The target is the NSFL1 cofactor p47 of Symbiodinium, and the sequence used here may represent just one domain of the protein. The site is a surface built mostly from loops, together with a short helical stretch, and the binder is a nanobody (VHH) of 113 residues.

Target sequence: MVRFLYAGFPALFLAEVARCTDSVAFARAVDATKPKTKIQIRFHDGTRKAQEFNEDHTVGDLRAFCAQCVGGQAMTIMGGFPPKPIADDQLTLKDAGLLNAAVTVKPA

Starting nanobody sequence: DVQLQASGGGSVQAGGSLRLSCVASQNIDDFSVMGWYRQVPGSQRERVALINDRGPSYAGSVEGRFTISRDNAKNSIYLQMNNLKPEDSAVYYCRALGYNSYWGQGTQVTVSS

Residues are numbered sequentially along each chain, not by an antibody numbering scheme. All structures and outcomes are computed, so each verdict describes the predicted quality of an interface that no experiment has tested.

In the starting model, the nanobody's CDR1 lies along a target loop, with D29 hydrogen-bonded through backbone to target K84 and S32 bonded to the backbone of target P85. Binder V33 touches A96 in the helical stretch. The neighbouring target D95 is surrounded by framework R47, which forms a salt bridge, and by L50, N52 and S57 of CDR2, while binder R54 reaches target G97 and L99. In CDR3, R95 pairs with target D88, L97 rests against target A87, D88 and L91, and Y99 covers target P85. Each variant is made from the best design so far and compared with it.

The replacement F31→L, in CDR1, is predicted to be severely damaging. The phenylalanine only grazes target K84, yet with leucine the nanobody can no longer be placed reliably on the target. So slight a contact does not explain the loss. One possibility is that the aromatic ring supports the shape of CDR1, and thereby positions its neighbours. The starting design is kept.

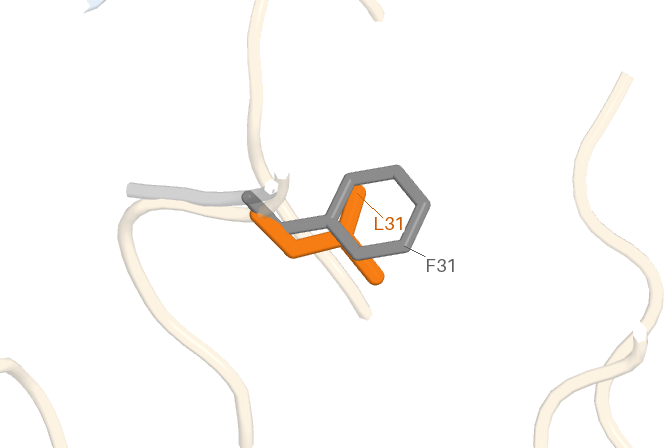
The F31→L replacement, with no target residue near enough to be drawn; in the close-ups the old side chain is gray, the new one orange and target residues blue. Each close-up shows one of several predicted models, with close polar atoms joined by dashes; some don't hold up in repeat predictions, and the text doesn't count them.

In CDR3, Y99→E is predicted to be tolerated, with essentially no change. Tyrosine lies against target P85, and glutamate does the same. An aromatic ring is a common partner for proline, but the methylene groups of a flexible side chain apparently suffice here, even with a negative charge at their tip. With nothing gained, the tyrosine stays.

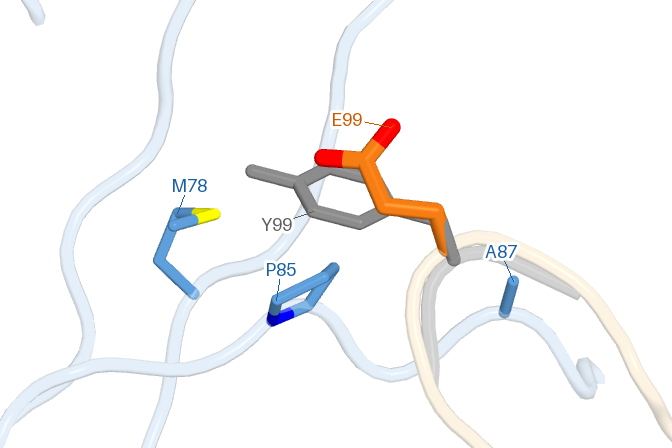
Y99→E beside target M78, P85 and A87.

For S32→W, in CDR1, the prediction is one of severe damage. Serine makes a hydrogen bond to the backbone of target P85, whereas the tryptophan variant has no dependable binding arrangement. A serine that bonds to the partner's main chain must sit very close to it. The indole probably finds no room there, and it cannot offer a hydrogen bond from the same spot. Serine is retained.

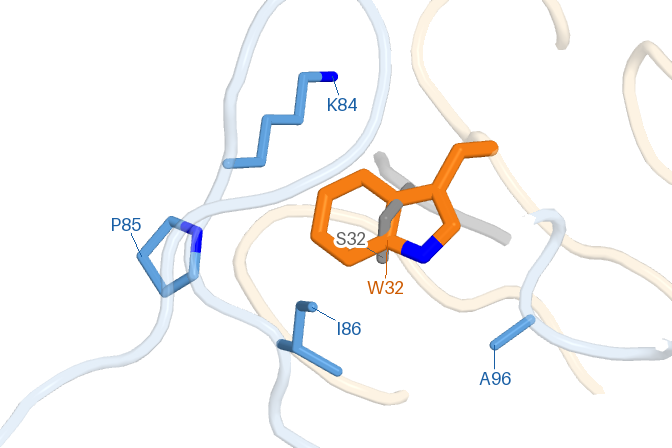
S32→W with target K84, P85, I86 and A96.

The CDR3 replacement L97→F is predicted to be tolerated, leaving the design about where it was. Leucine touches target A87, D88 and L91. Phenylalanine keeps D88 and L91 but gives up A87, while binder V33 gains a contact with L91. The larger hydrophobic group seems to redistribute the packing without improving it, and it is not carried forward.

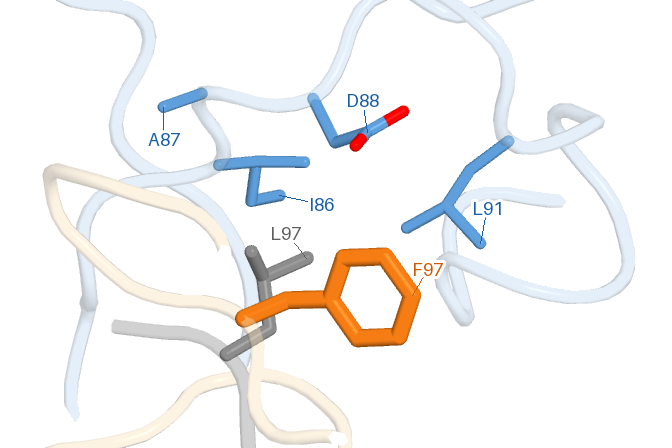
L97→F with target I86, A87, D88 and L91.

Made together, D29→Y in CDR1 and G98→S in CDR3 are predicted to be advantageous. Tyrosine preserves the backbone hydrogen bond to target K84 and adds contact with target P82, whose ring offers a nonpolar surface suited to an aromatic side chain. Glycine at binder position 98 only brushes target P85, I86 and A87, but serine forms a main-chain to main-chain hydrogen bond with A87. Binder L97 also comes to touch target I86.

Since the new bond does not use the serine hydroxyl, any benefit from serine may come from restricting a backbone that glycine leaves flexible. Neither replacement is tested alone, so the credit cannot be divided. Both enter the best design so far.

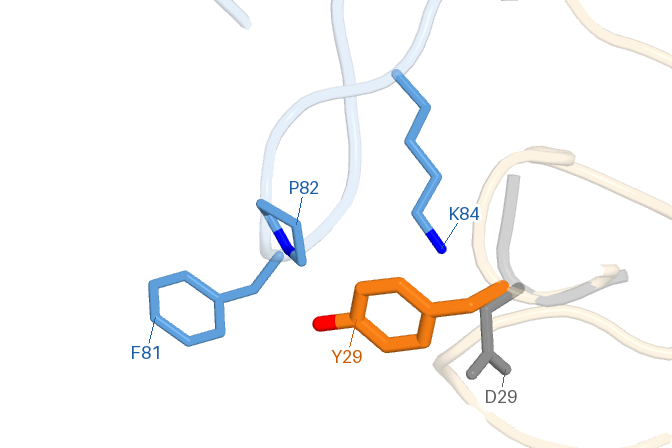
D29→Y with target F81, P82 and K84.

S98→V, at the same CDR3 position, is predicted to be severely damaging. The serine design has its main-chain bond to target A87, while the valine variant yields no trustworthy complex. Valine could in principle make the same bond, but it branches at the β carbon, close to the backbone. That added bulk may prevent the two chains from approaching closely enough, so serine remains.

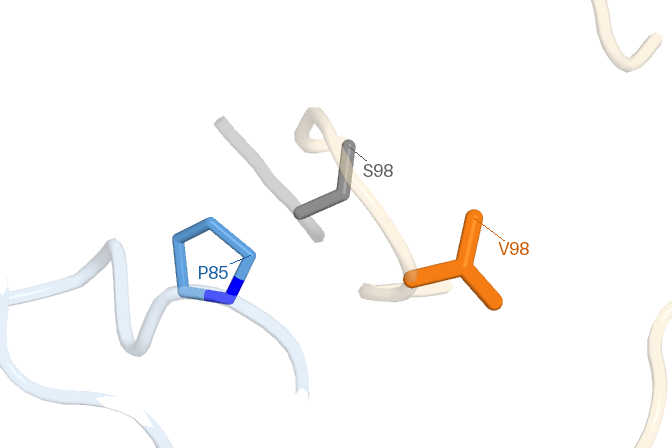
S98→V beside target P85.

Severe damage is also predicted for Y29→S in CDR1. Tyrosine contributes its contact with target P82 and the backbone bond to K84, and with serine the nanobody's position becomes uncertain. Loss of the ring is unlikely to be the whole story, because the starting design manages with aspartate. Serine has neither the surface of tyrosine nor the negative charge that might suit aspartate to the vicinity of a lysine, and the position may need one or the other. Tyrosine is kept.

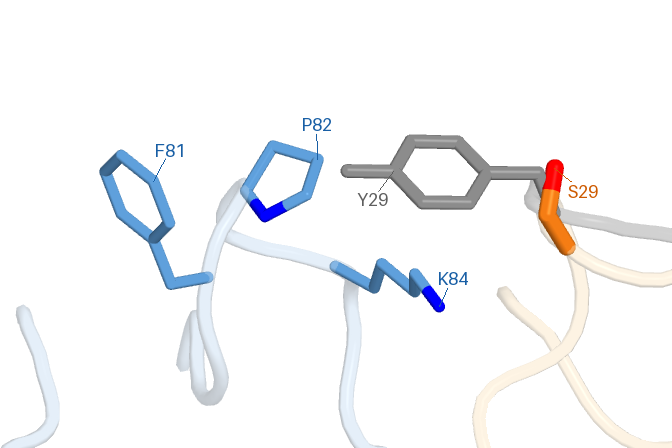
Y29→S with target F81, P82 and K84.

The replacement S98→W, in CDR3, is predicted to be highly damaging. In place of a complex with the main-chain bond to target A87, the modelling finds no settled arrangement. Glycine and serine are both accommodated here, whereas valine and tryptophan are not, which suggests that space is tight where CDR3 runs beside the target loop. The best design so far is unchanged.

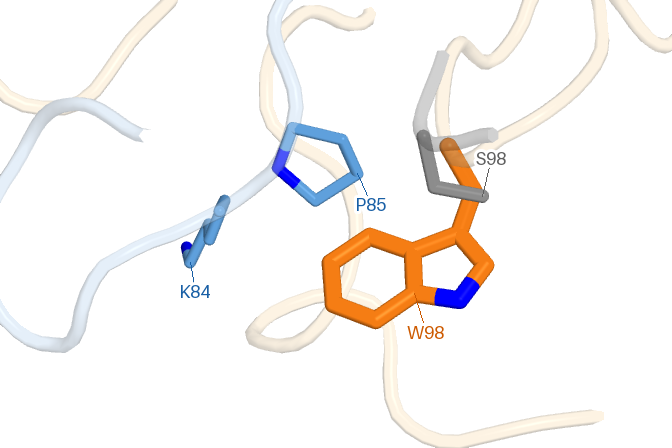
S98→W beside target K84 and P85.

Combining L97→M and Y99→I in CDR3 is predicted to be severely damaging. Leucine lies against target I86, A87 and D88, while methionine touches only L91. Isoleucine keeps the tyrosine's contact with target P85, and elsewhere binder V33 loses target A96. The withdrawal from the I86 to D88 segment is a plausible cause, but the β-branched isoleucine could also disturb CDR3, and this variant cannot separate the two. Neither replacement is adopted.

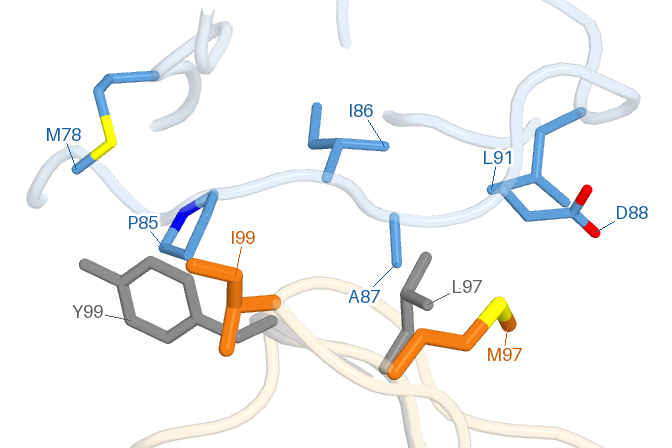
L97→M and Y99→I with target M78, P85, I86, A87, D88 and L91.

With V33→E, in CDR1, the predicted effect is severely damaging. Valine rests against target A96, and the glutamate variant cannot be docked with confidence. The surroundings combine the nonpolar target residues A96 and L91 with the acidic D95. A carboxylate here would probably have to shed its water while facing a like charge, a cost that a small hydrophobic residue avoids. Valine stays.

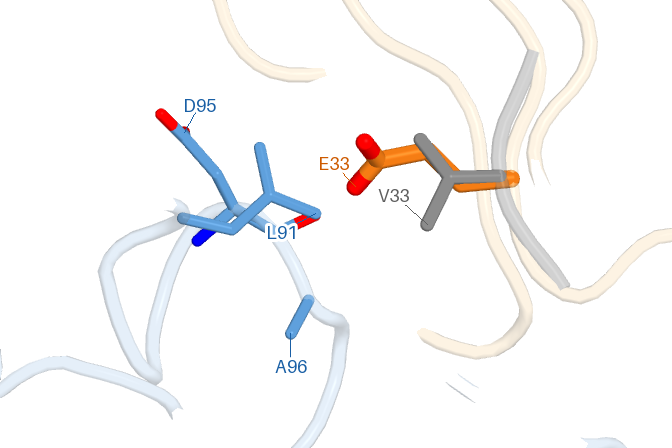
V33→E, laid onto the earlier design's pose, with target L91, D95 and A96.

The CDR2 replacement D53→W is predicted to be strongly advantageous. Aspartate makes a hydrogen bond to the backbone of target F81 and a salt bridge with target K84. Tryptophan gives these up, lies against target G80 and F81, and hydrogen-bonds to the backbone of target G97. Glycine leaves the main chain exposed for a flat ring to approach, and the indole NH can donate a bond to a carbonyl. Covering this surface is probably worth more than the ion pair, for which water competes.

The rest of the interface adjusts. Binder Y99 gains target T76, while binder V33, R54 and L97 lose their packing with target A96, G97 and I86, respectively. W53 is carried forward in the new best design so far.

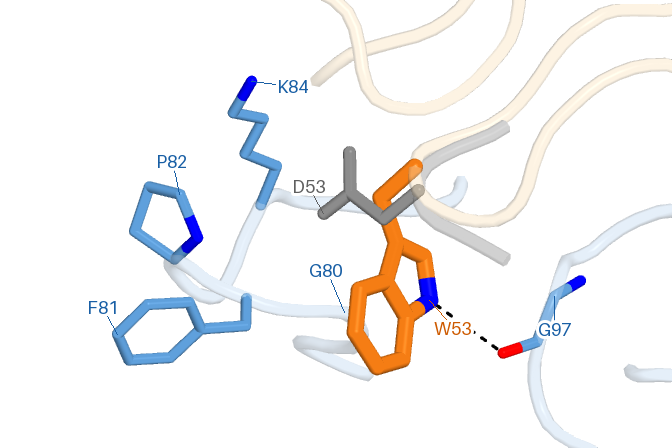
D53→W with target G80, F81, P82, K84 and G97.

Next door in CDR2, R54→G is predicted to be severely damaging. Arginine hydrogen-bonds to the backbone of target L99, whereas glycine keeps no consistent contact with the target. A long side chain ending in hydrogen-bond donors is well suited to reaching the exposed carbonyls of a loop. Glycine removes that reach and may also loosen CDR2 beside W53. Arginine is retained.

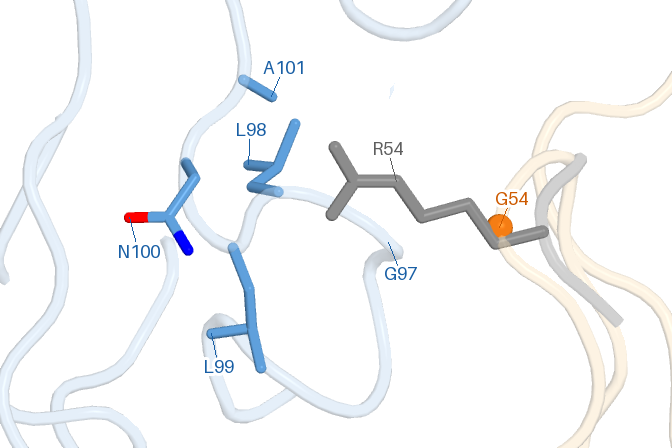
R54→G with target G97, L98, L99, N100 and A101.

The pair W53→S and R54→G, both in CDR2, is predicted to be highly damaging. The parent design uses these residues to engage target G80, F81, G97 and L99, and without them no reliable complex emerges. Because R54→G is already severely damaging alone, the result does not tell us how much the serine costs. Both replacements are set aside.

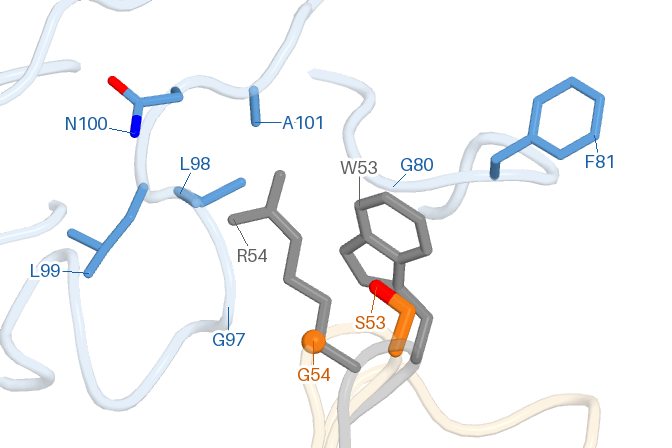
W53→S and R54→G with target G80, F81, G97, L98, L99, N100 and A101.

Severe damage is predicted when F31→D in CDR1 accompanies N52→Q in CDR2. The phenylalanine has only a marginal contact with target K84, while the asparagine bonds to the backbone of target D95 and touches target A96 and G97. The variant has no well-defined placement. Glutamine's extra methylene could push the amide out of register, and aspartate removes the ring whose earlier replacement by leucine is so costly. Either might be responsible, and neither is kept.

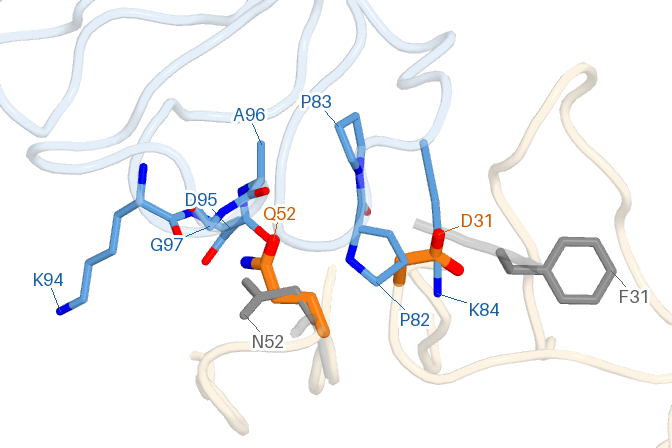
F31→D and N52→Q, laid onto the earlier design's pose, with target P82, P83, K84, K94, D95, A96 and G97.

Back in CDR3, L97→Y is predicted to be damaging, though more moderately. Leucine by now touches only target D88. Tyrosine touches D88 and L91, binder V33 also gains L91, and binder R95 loses its packing against D88. These contacts do not readily explain the decline. Phenylalanine is tolerated in the starting design, so the added hydroxyl or the changed surroundings may matter more than the ring itself. Leucine stays.

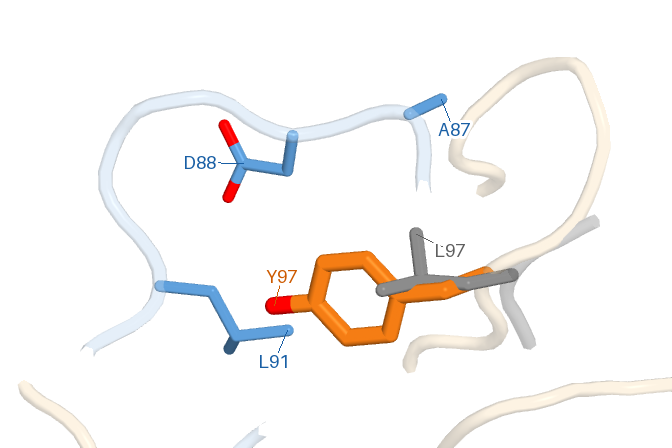
L97→Y with target A87, D88 and L91.

At the same position, L97→T is predicted to be advantageous. Where leucine reaches only target D88, threonine lies against I86, A87 and D88. Binder V33 gains target L91, while binder N52 and R95 lose packing with target G97 and D88, respectively, although the R95 salt bridge survives.

The shifts at V33 and R95 also occur with tyrosine, so they are unlikely to account for the improvement. More probably, the compact side chain lets CDR3 settle along target I86 and A87, which the phenylalanine, methionine and tyrosine variants all miss. T97 joins the best design so far.

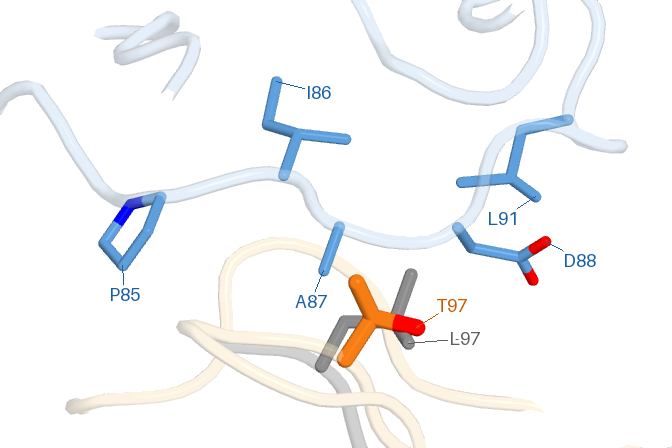
L97→T with target P85, I86, A87, D88 and L91.

Repeated in the design carrying T97, the CDR2 pair W53→S and R54→G is predicted to be severely damaging. This time the complex can be modelled. Serine only skims target G80 and F81 and lacks the tryptophan's bond to target G97, while glycine loses the arginine's contacts with target G97 and L99. Binder V33 and N52 regain target A96 and G97, respectively, but this evidently does not make up for removing both large side chains. The pair is again discarded.

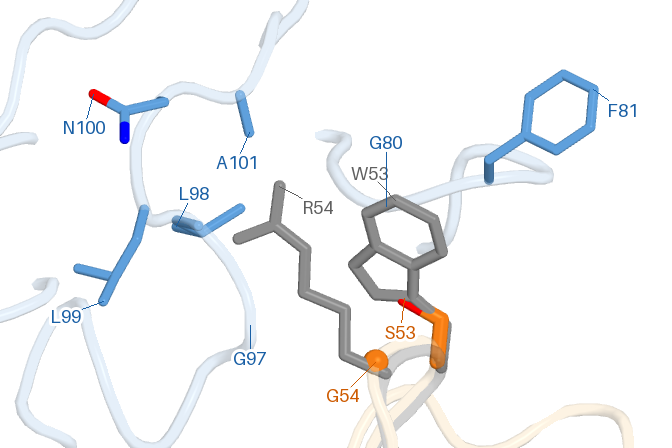
W53→S and R54→G in the design carrying T97, with target G80, F81, G97, L98, L99, N100 and A101.

The CDR3 replacement Y99→R is predicted to be tolerated, with no appreciable difference. Tyrosine touches target T76 and P85, and arginine keeps only P85. Together with the earlier glutamate result, this suggests that the position accepts either charge and that the T76 contact contributes little. Tyrosine remains.

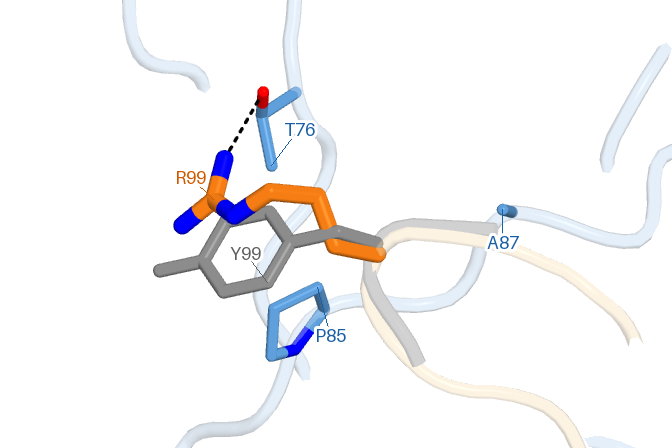
Y99→R with target T76, P85 and A87.

Joining R54→Y in CDR2 to Y99→R in CDR3 is predicted to be damaging. Tyrosine at binder position 54 preserves the contact with target G97 but not the hydrogen bond to the backbone of target L99. Arginine at binder position 99 again holds target P85 and loses T76, and binder N52 regains target G97. Since Y99→R alone is tolerated in this design, the decline points to R54→Y. The missing bond is a likely reason, as the more damaging glycine lacks it too. This variant is not adopted.

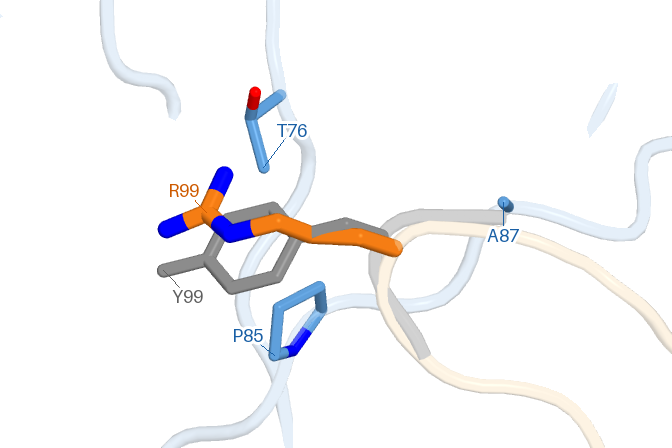
Y99→R, in the variant that also carries R54→Y, with target T76, P85 and A87.

The best design overall carries D29→Y, D53→W, L97→T and G98→S. It is predicted to be far better than the starting nanobody, and its interface is modelled with confidence. In this model, binder Y29 rests against target K84 rather than P82.

Final nanobody sequence: DVQLQASGGGSVQAGGSLRLSCVASQNIYDFSVMGWYRQVPGSQRERVALINWRGPSYAGSVEGRFTISRDNAKNSIYLQMNNLKPEDSAVYYCRATSYNSYWGQGTQVTVSS

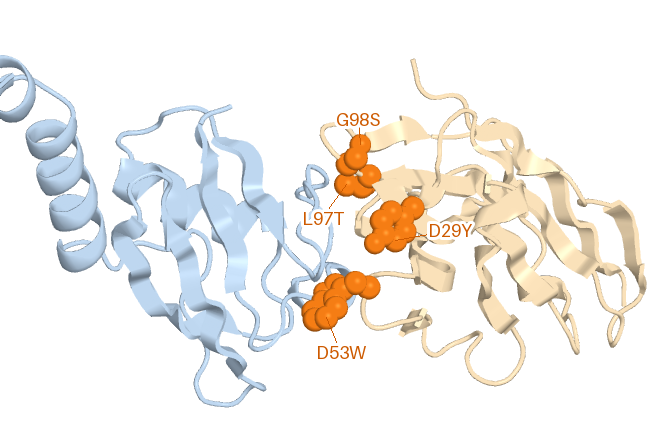
The whole final complex, with the target pale blue, the binder pale orange and the side chains that differ from the start shown as orange spheres.

The predictions favor a binder that fits closely against this target's exposed main chain. In CDR2, they favor tryptophan at position 53, covering target G80 and F81 and bonding to G97, and arginine at 54, reaching the backbone of target L99. Along the target loop from K84 to D88, they favor tyrosine at binder position 29, small residues such as serine at 32 and 98, and a compact threonine at 97. Binder position 33 is best left small and nonpolar, and F31 is worth preserving despite its slight contact. Target D95 is held by binder R47, L50, N52 and S57, and target D88 by binder R95, although none of these binder residues is tested individually. Binder position 99 is comparatively permissive, accepting tyrosine, glutamate or arginine against target P85.

The changes that the predictions disfavor are bulk at binder positions 32 and 98, an acid at 33, serine at 29, leucine at 31, tyrosine at 97, and replacements at 54 that give up its hydrogen bond to the target backbone.